Antibody Fv design against a Bradyrhizobium DUF6894 domain-containing protein

Target sequence: MSRFFFDLFFDRYVVLDPGGMLFEYPTSAAAAADELARHLLLMRSELRNSGSWIRVRDERRREVYRSSIDPDAAGGSTT

Starting Fv, with heavy (H:) and light (L:) chains each numbered sequentially: VH: QVQLVQSGAEVKKPGSSVKVSCKASGGSISNHAVGWVRQAPGQGLEWMGVIVPAFDLTDYPQRFQGRVTITADESTATAYMELRSLRSDDTAVYYCARGRDGEPFALYFAYWGQGTLVTVSS VL: DIQMTQSPSSLSASVGDRVTITCRASDMIFHFLNWYQHKPGEAPKLLIYSASILETGVPSRFSGSGSGTDFTLTINNLQPEDFATYYCQQDFGLLASFGGGTKVEIK

A model of the two together, with the target as the first chain:
């Protein structure tokens, strides 16, 4: 078990995850980041097409995964 | 160290509006979220909304959409909450809140204003 | 809007008791849940953030647990100063909502 942190990058800013969550495997934390990103997009429409993402950090503060919040769900990614 | 200092108590008539101020004395509101919470007599805490000046972000729960406007003046470190079309059930103590200096954009609030009583009566 | 359901709405307890307060979210909020203590005539006081992290200066007899939709605040060895109303508050997605509160009264 190790702790992973899920930071929100929005525009030029970052909102740090202060507590993180425990996972046995990094792949489980990556899956959680993807789920978190989907839930955030559903809750906050301004994140659509914003170039936002979730950064997964490990306990050594290193980035181990990214999950994009900005899908092409509207059928038209702008170039 | 930071103190959130709110404007004084107000008595208002139904149908009017109120604007409560919240100054971050000894600090700033830049790189912070400022939240607004109220408590009516005998009721729980109720979220009214947030401003994050750095993001140009305001957001309100659905029950307050169209009635509340939250603004900020970063140069004076002051946030404002305006509630319009007042009703008697808007009588409450109104609080502003902010996170610690080392916790930018936090919506878990270590600092609270002293509260502002707004009484709405005919 | 995410609804937060707290239970019980009130309880009576004695000094030295262990009390447990629960909070349930209407939708997934992961670990983005906070707990506050509120006494009449005072501003709310942050106790716990990120479901389980104690705020600076909060006694270790307070603990929080849970993730997803179900969360618990536990007070061990209840003290006279702990008689207050307790609120959970979610902050997922830079939006917030509060539970209805749990009033802890002296027996």

All structures and outcomes here are computed predictions, and none has been tested by experiment.

Step 1. The variant with F to E at position H:55 and S to D at position L:52 has far lower predicted affinity than the parent sequence. H:F55, in CDR-H2, lies against target F10, Y13 and V15, while L:S52, in CDR-L2, has no stable contact. The variant cannot be placed reliably on the target. Putting a charge on that largely hydrophobic patch is a plausible cause, but the mutations are not separated here.

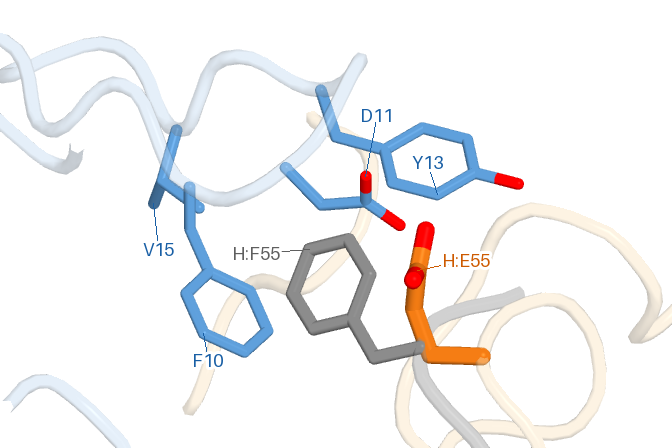
F to E at H:55, laid onto the parent pose near target F10, D11, Y13 and V15, with the old side chain gray, the new one orange and target residues blue. These views use one predicted model apiece and draw its polar contacts as dashes; only those that persist from model to model count as bonds in the text.

Step 2. F to L at position H:55 with Y to T at position L:49 probably gives a much worse binder, according to the prediction. Framework residue L:Y49 rests on P18 in a target loop, and the variant has no dependable pose. Leucine keeps H:55 hydrophobic, but both mutations remove a flat aromatic face, and either loss could matter.

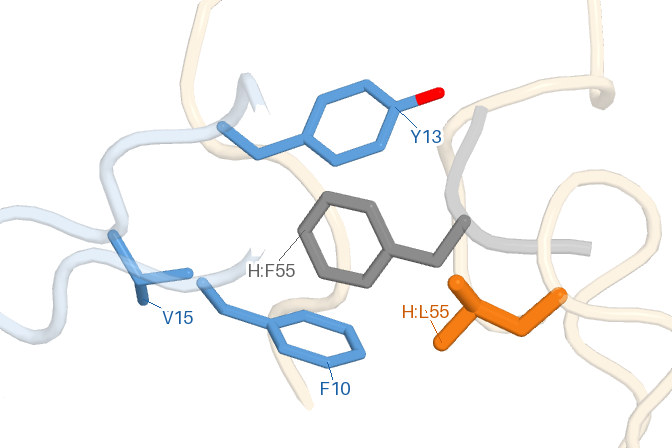
F to L at H:55, with target F10, Y13 and V15.

Step 3. Under evaluation are A to G at position H:54 and F to D at position H:55, and the result is a looser predicted binder than the parent sequence. In CDR-H2, H:A54 touches target Y13 and hydrogen-bonds to it through the backbone, whereas glycine only grazes R12. H:D55 forms a salt bridge with R12 and a hydrogen bond with Y13, which it still touches, but loses F10 and V15. The new polar contacts apparently do not repay these losses.

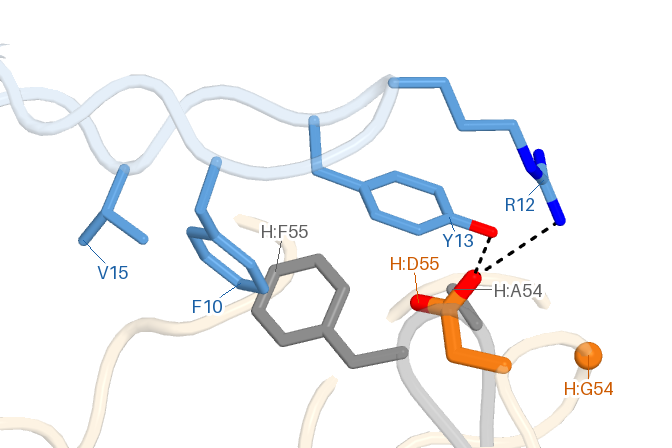
F to D at H:55 and A to G at H:54, with target F10, R12, Y13 and V15.

Step 4. With Y to F at position H:108 and S to G at position L:50, the Fv is predicted to bind much more weakly. In the parent sequence, H:Y108 of CDR-H3 meets target P18, and L:S50 of CDR-L2 hydrogen-bonds to the G19 backbone. No reliable complex emerges for the variant. Each mutation removes a hydroxyl, suggesting that polar groups matter beside this loop, though their separate roles are unknown.

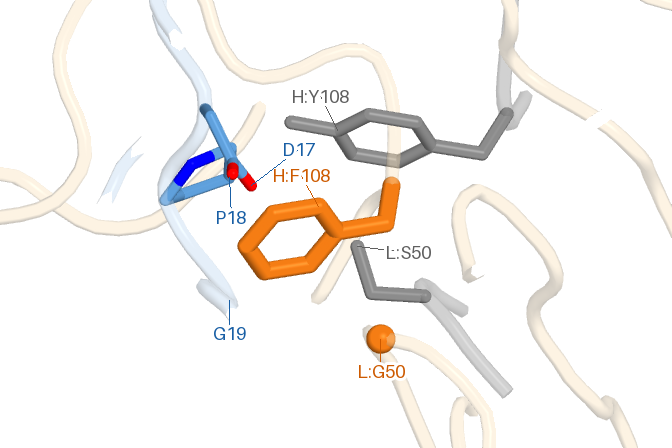
S to G at L:50 and Y to F at H:108, with target D17, P18 and G19.

Step 5. The modeled complex suggests that F to Q at position L:30 greatly loosens binding. This CDR-L1 phenylalanine covers E35, L36 and H39 along the target helix, and with glutamine the pose becomes uncertain. The present parent sequence seems to depend on the ring for its hold on the helix.

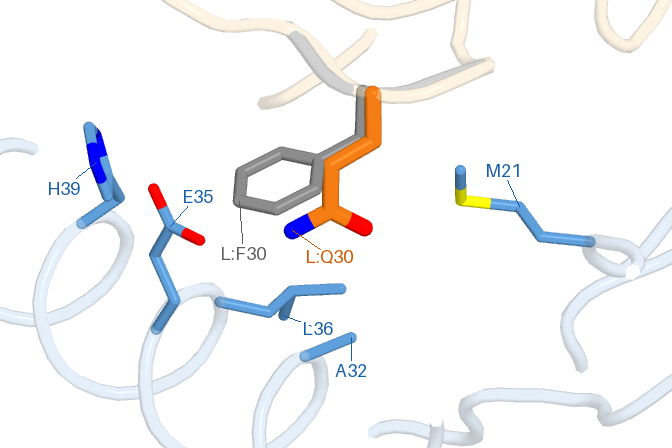
F to Q at L:30, laid onto the parent pose near target M21, A32, E35, L36 and H39.

Step 6. For F to E at position H:55 alone, predicted affinity is far lower than for the parent sequence. The ring that covers target F10, Y13 and V15 is gone, and no trustworthy pose remains. This mutation is therefore enough to account for step 1, probably because glutamate cannot replace the ring's broad nonpolar surface.

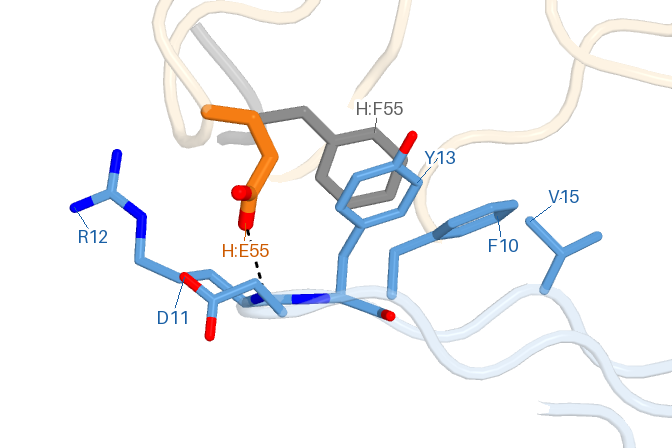
F to E at H:55, with target F10, D11, R12, Y13 and V15.

Step 7. F to W at position H:105 with I to E at position L:53 is predicted to make a much worse binder. H:F105, in CDR-H3, sits on the target strand at Y13 and V15, and L:I53, in CDR-L2, lies against G19. The variant finds no well-defined placement. Tryptophan may crowd the strand, or glutamate may suit the loop near acidic D17 poorly.

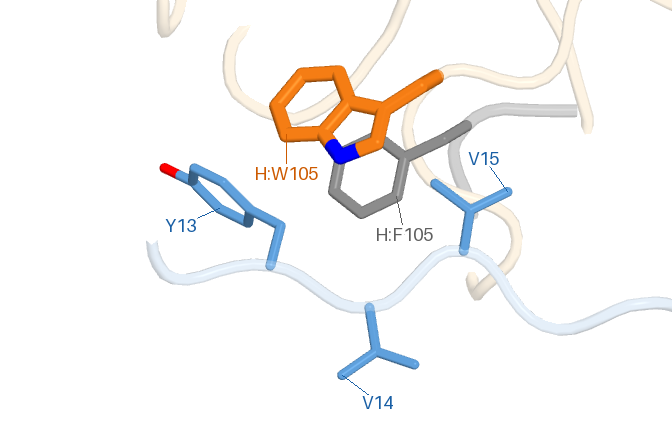
F to W at H:105, with target Y13, V14 and V15.

Step 8. The next pair is F to V at position H:55 and F to W at position L:30, which yields a looser predicted binder. L:W30 keeps the contacts with target E35, L36 and H39 and adds M21. H:V55 touches D11 and Y13 but no longer reaches F10 or V15. The smaller side chain at H:55 is the likelier cost, although neither mutation is tried alone.

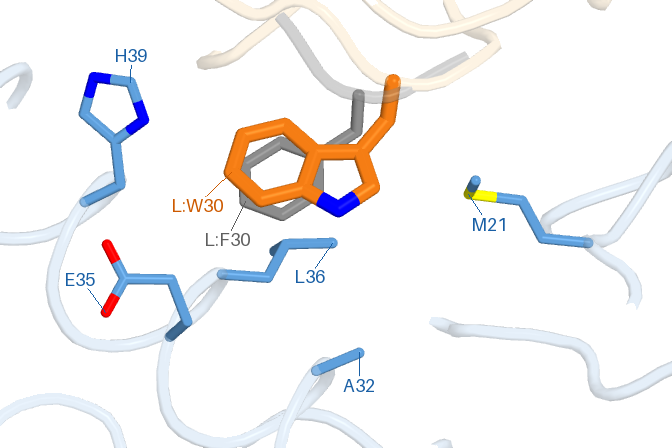
F to W at L:30, with target M21, A32, E35, L36 and H39.

Step 9. An Fv carrying L to P at position H:57 and F to D at position L:30 is expected to bind far more weakly. H:L57 only brushes target R44 and E46 in the parent sequence, and the variant has no credible pose. Proline could distort CDR-H2, while aspartate removes the ring from the helix and may bring a negative charge close to target E35.

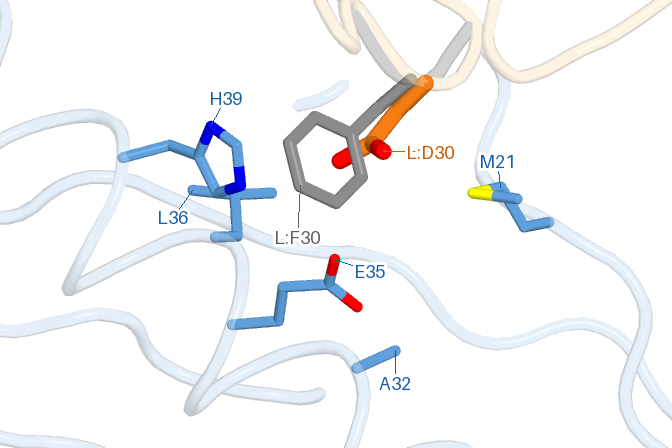
F to D at L:30, laid onto the parent pose near target M21, A32, E35, L36 and H39.

Step 10. Modeling suggests that F to Y at position H:55 with F to D at position H:105 sharply loosens binding. H:Y55 lies against target R12 and Y13, with a backbone hydrogen bond to R12, but leaves F10 and V15. H:D105 only skims Y13, V14 and V15, and L:F32 loses target L36. Both mutated positions give up hydrophobic cover of the strand, which probably outweighs the new bond.

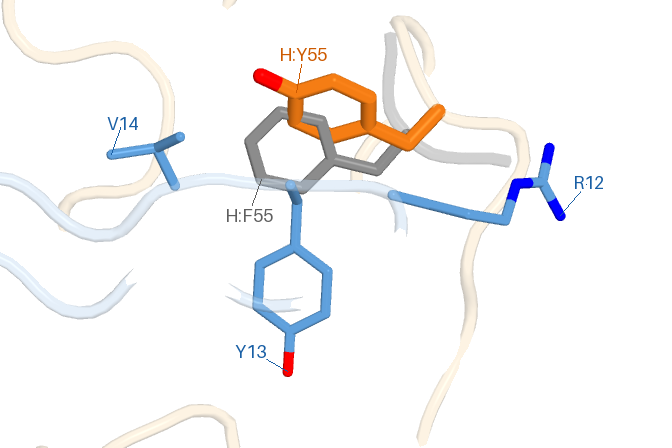
F to Y at H:55, with the old binder laid onto the new pose near target R12, Y13 and V14.

Step 11. The variant with A to G at position H:54 and L to A at position H:57 has lower predicted affinity. As in step 3, H:G54 loses the contact and backbone hydrogen bond with target Y13 and only grazes R12. H:A57 loses the faint contacts with R44 and E46. Glycine still has the backbone groups for that bond, so added flexibility or a shift of CDR-H2 may be responsible.

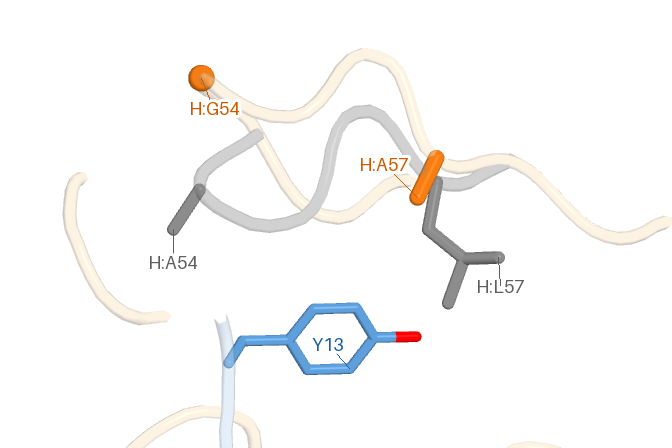
A to G at H:54 and L to A at H:57, with the old binder laid onto the new pose near target Y13.

Step 12. F to L at position H:105 with G to F at position L:93 probably gives a better binder, according to the prediction. H:L105 keeps target Y13 and V15. In CDR-L3, L:F93 retains the backbone hydrogen bond to R44 and adds contact with L8 on a strand and L40 on the helix. Elsewhere, L:M28 gains a backbone hydrogen bond to H39, while L:F32 loses L36 and L:I53 loses G19. Filling hydrophobic space between strand and helix is a plausible benefit, but neither mutation is isolated. Both enter the parent sequence.

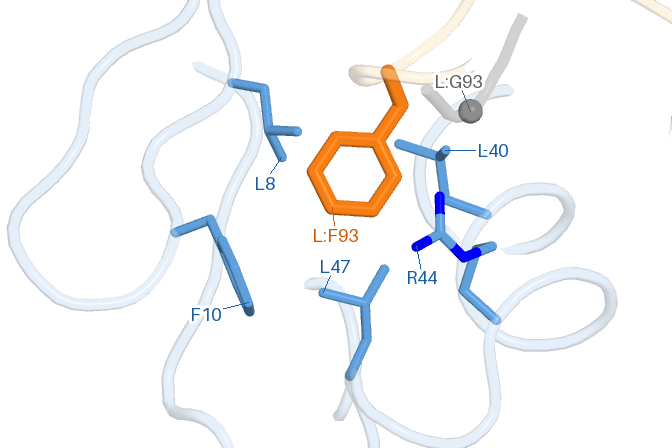
G to F at L:93, with target L8, F10, L40, R44 and L47.

Step 13. Now evaluated are F to Q at position L:30 and L to M at position L:95, and the result is a tighter predicted binder than the parent sequence. L:Q30 keeps target L36, gives up E35 and H39, and reaches M21. In CDR-L3, L:M95 touches R44 just as leucine does, and the hydrogen bond from L:M28 to H39 disappears. These contacts do not explain the gain. The contrast with step 5 suggests that context matters: L:F93 may now secure the helix, or H:L105 or L:M95 may contribute. Both mutations are carried forward.

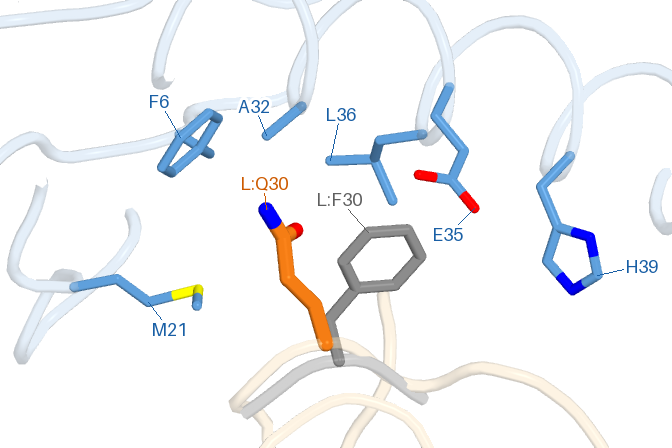
F to Q at L:30, with target F6, M21, A32, E35, L36 and H39.

Step 14. With E to I at position H:103 and Y to D at position H:108, both in CDR-H3, the Fv is predicted to bind much more weakly. H:I103 settles against target P18, which glutamate only brushes, while H:D108 nearly loses P18. New contacts elsewhere, H:F55 with R12, H:L57 with Y13 and L:M28 with E35, do not compensate. An aromatic face suits a proline ring, so losing tyrosine may be the main cost.

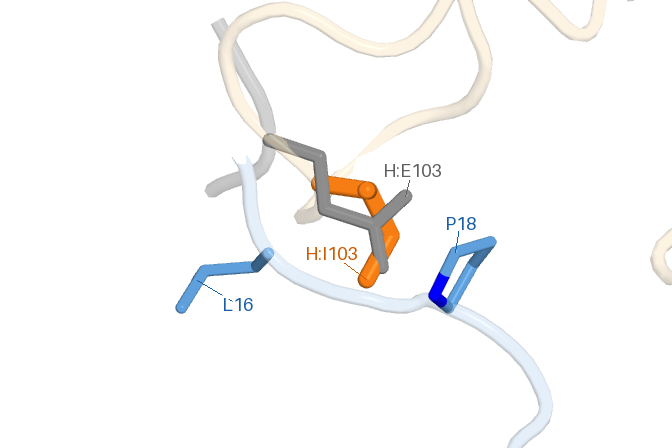
E to I at H:103, with target L16 and P18.

Step 15. The modeled complex suggests that S to D at position L:52 tightens binding. Serine has no lasting contact with the target, whereas aspartate forms a salt bridge with R3 on a strand. This single mutation probably helps by adding a charge pair at an otherwise unused position, a benefit that H:E55 would have hidden in step 1. It joins the parent sequence.

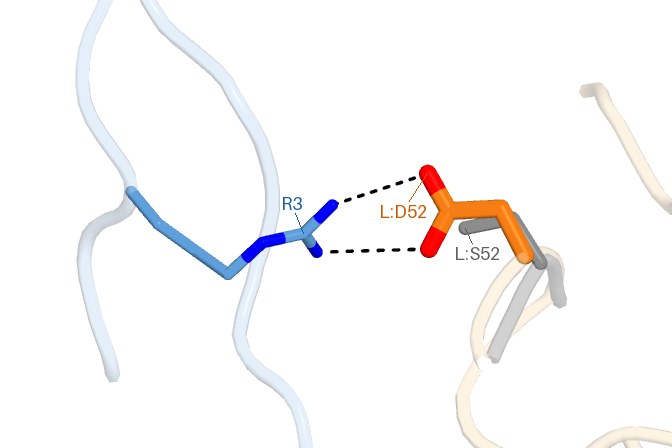
S to D at L:52, with target R3.

Step 16. For M to I at position L:28 with F to S at position L:32, predicted affinity is far lower than for the parent sequence. Within CDR-L1, L:M28 lies along target L36 and H39, and L:F32 rests against D17. The variant cannot be positioned with any certainty. Branched isoleucine may fit the helix less well than flexible methionine, or serine may leave a gap, and the pair does not distinguish these.

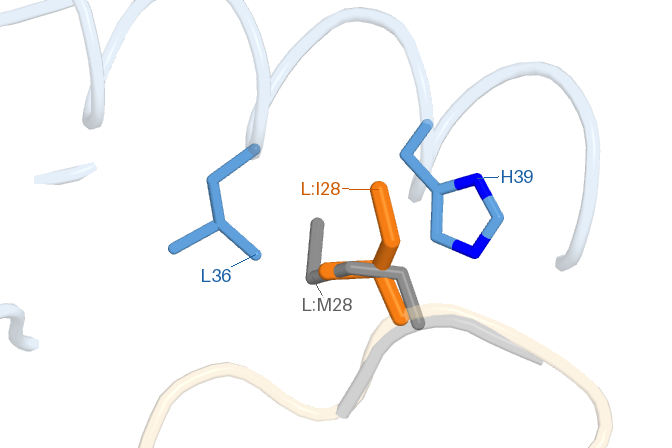
M to I at L:28, laid onto the parent pose near target L36 and H39.

The best design is that of step 15, which carries L at H:105, Q at L:30, D at L:52, F at L:93 and M at L:95. It is predicted to bind far better than the starting Fv, and its interface is modeled with confidence.

Final sequence: VH: QVQLVQSGAEVKKPGSSVKVSCKASGGSISNHAVGWVRQAPGQGLEWMGVIVPAFDLTDYPQRFQGRVTITADESTATAYMELRSLRSDDTAVYYCARGRDGEPLALYFAYWGQGTLVTVSS VL: DIQMTQSPSSLSASVGDRVTITCRASDMIQHFLNWYQHKPGEAPKLLIYSADILETGVPSRFSGSGSGTDFTLTINNLQPEDFATYYCQQDFFLMASFGGGTKVEIK

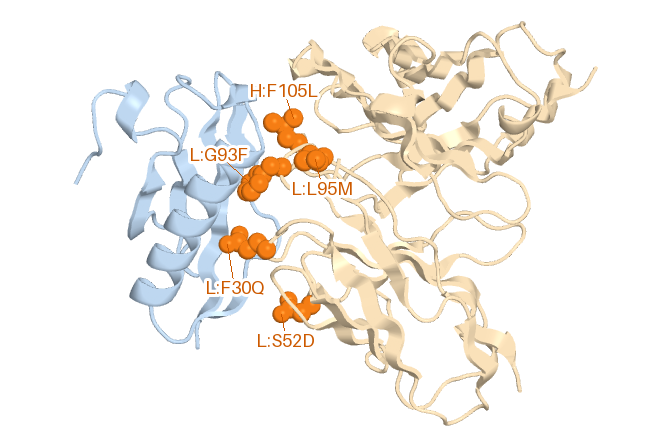
The final complex, with the target pale blue, the binder pale orange and side chains that differ from the start as orange spheres.

The predictions favor hydrophobic cover of the target's strand and helix. At the Y13 and V15 strand, they favor phenylalanine at H:55, alanine at H:54, and leucine or phenylalanine at H:105. On the helix, L:F92 covers L36, H39, L40 and M43, supported by L:M28. L:F93 spans L8, V15, L36 and L40 while its backbone bonds to R44. Glutamine at L:30 is favored only in the later background, together with L:M95.

Around the D17 to G20 loop, the favored design sets H:Y108 and L:Y49 against P18 and L:F32 against D17, with hydrogen bonds from L:H31 to D17 and from L:S50 to the G19 backbone. L:H31 and L:F92 are never varied, so their importance is inferred from contacts alone. An acidic side chain is favored at L:52, where it meets target R3. The predictions argue against replacing H:F55 and, less directly because the mutations come in pairs, against glycine at H:54, acids at H:105 or H:108, and trimming the side chains around the loop.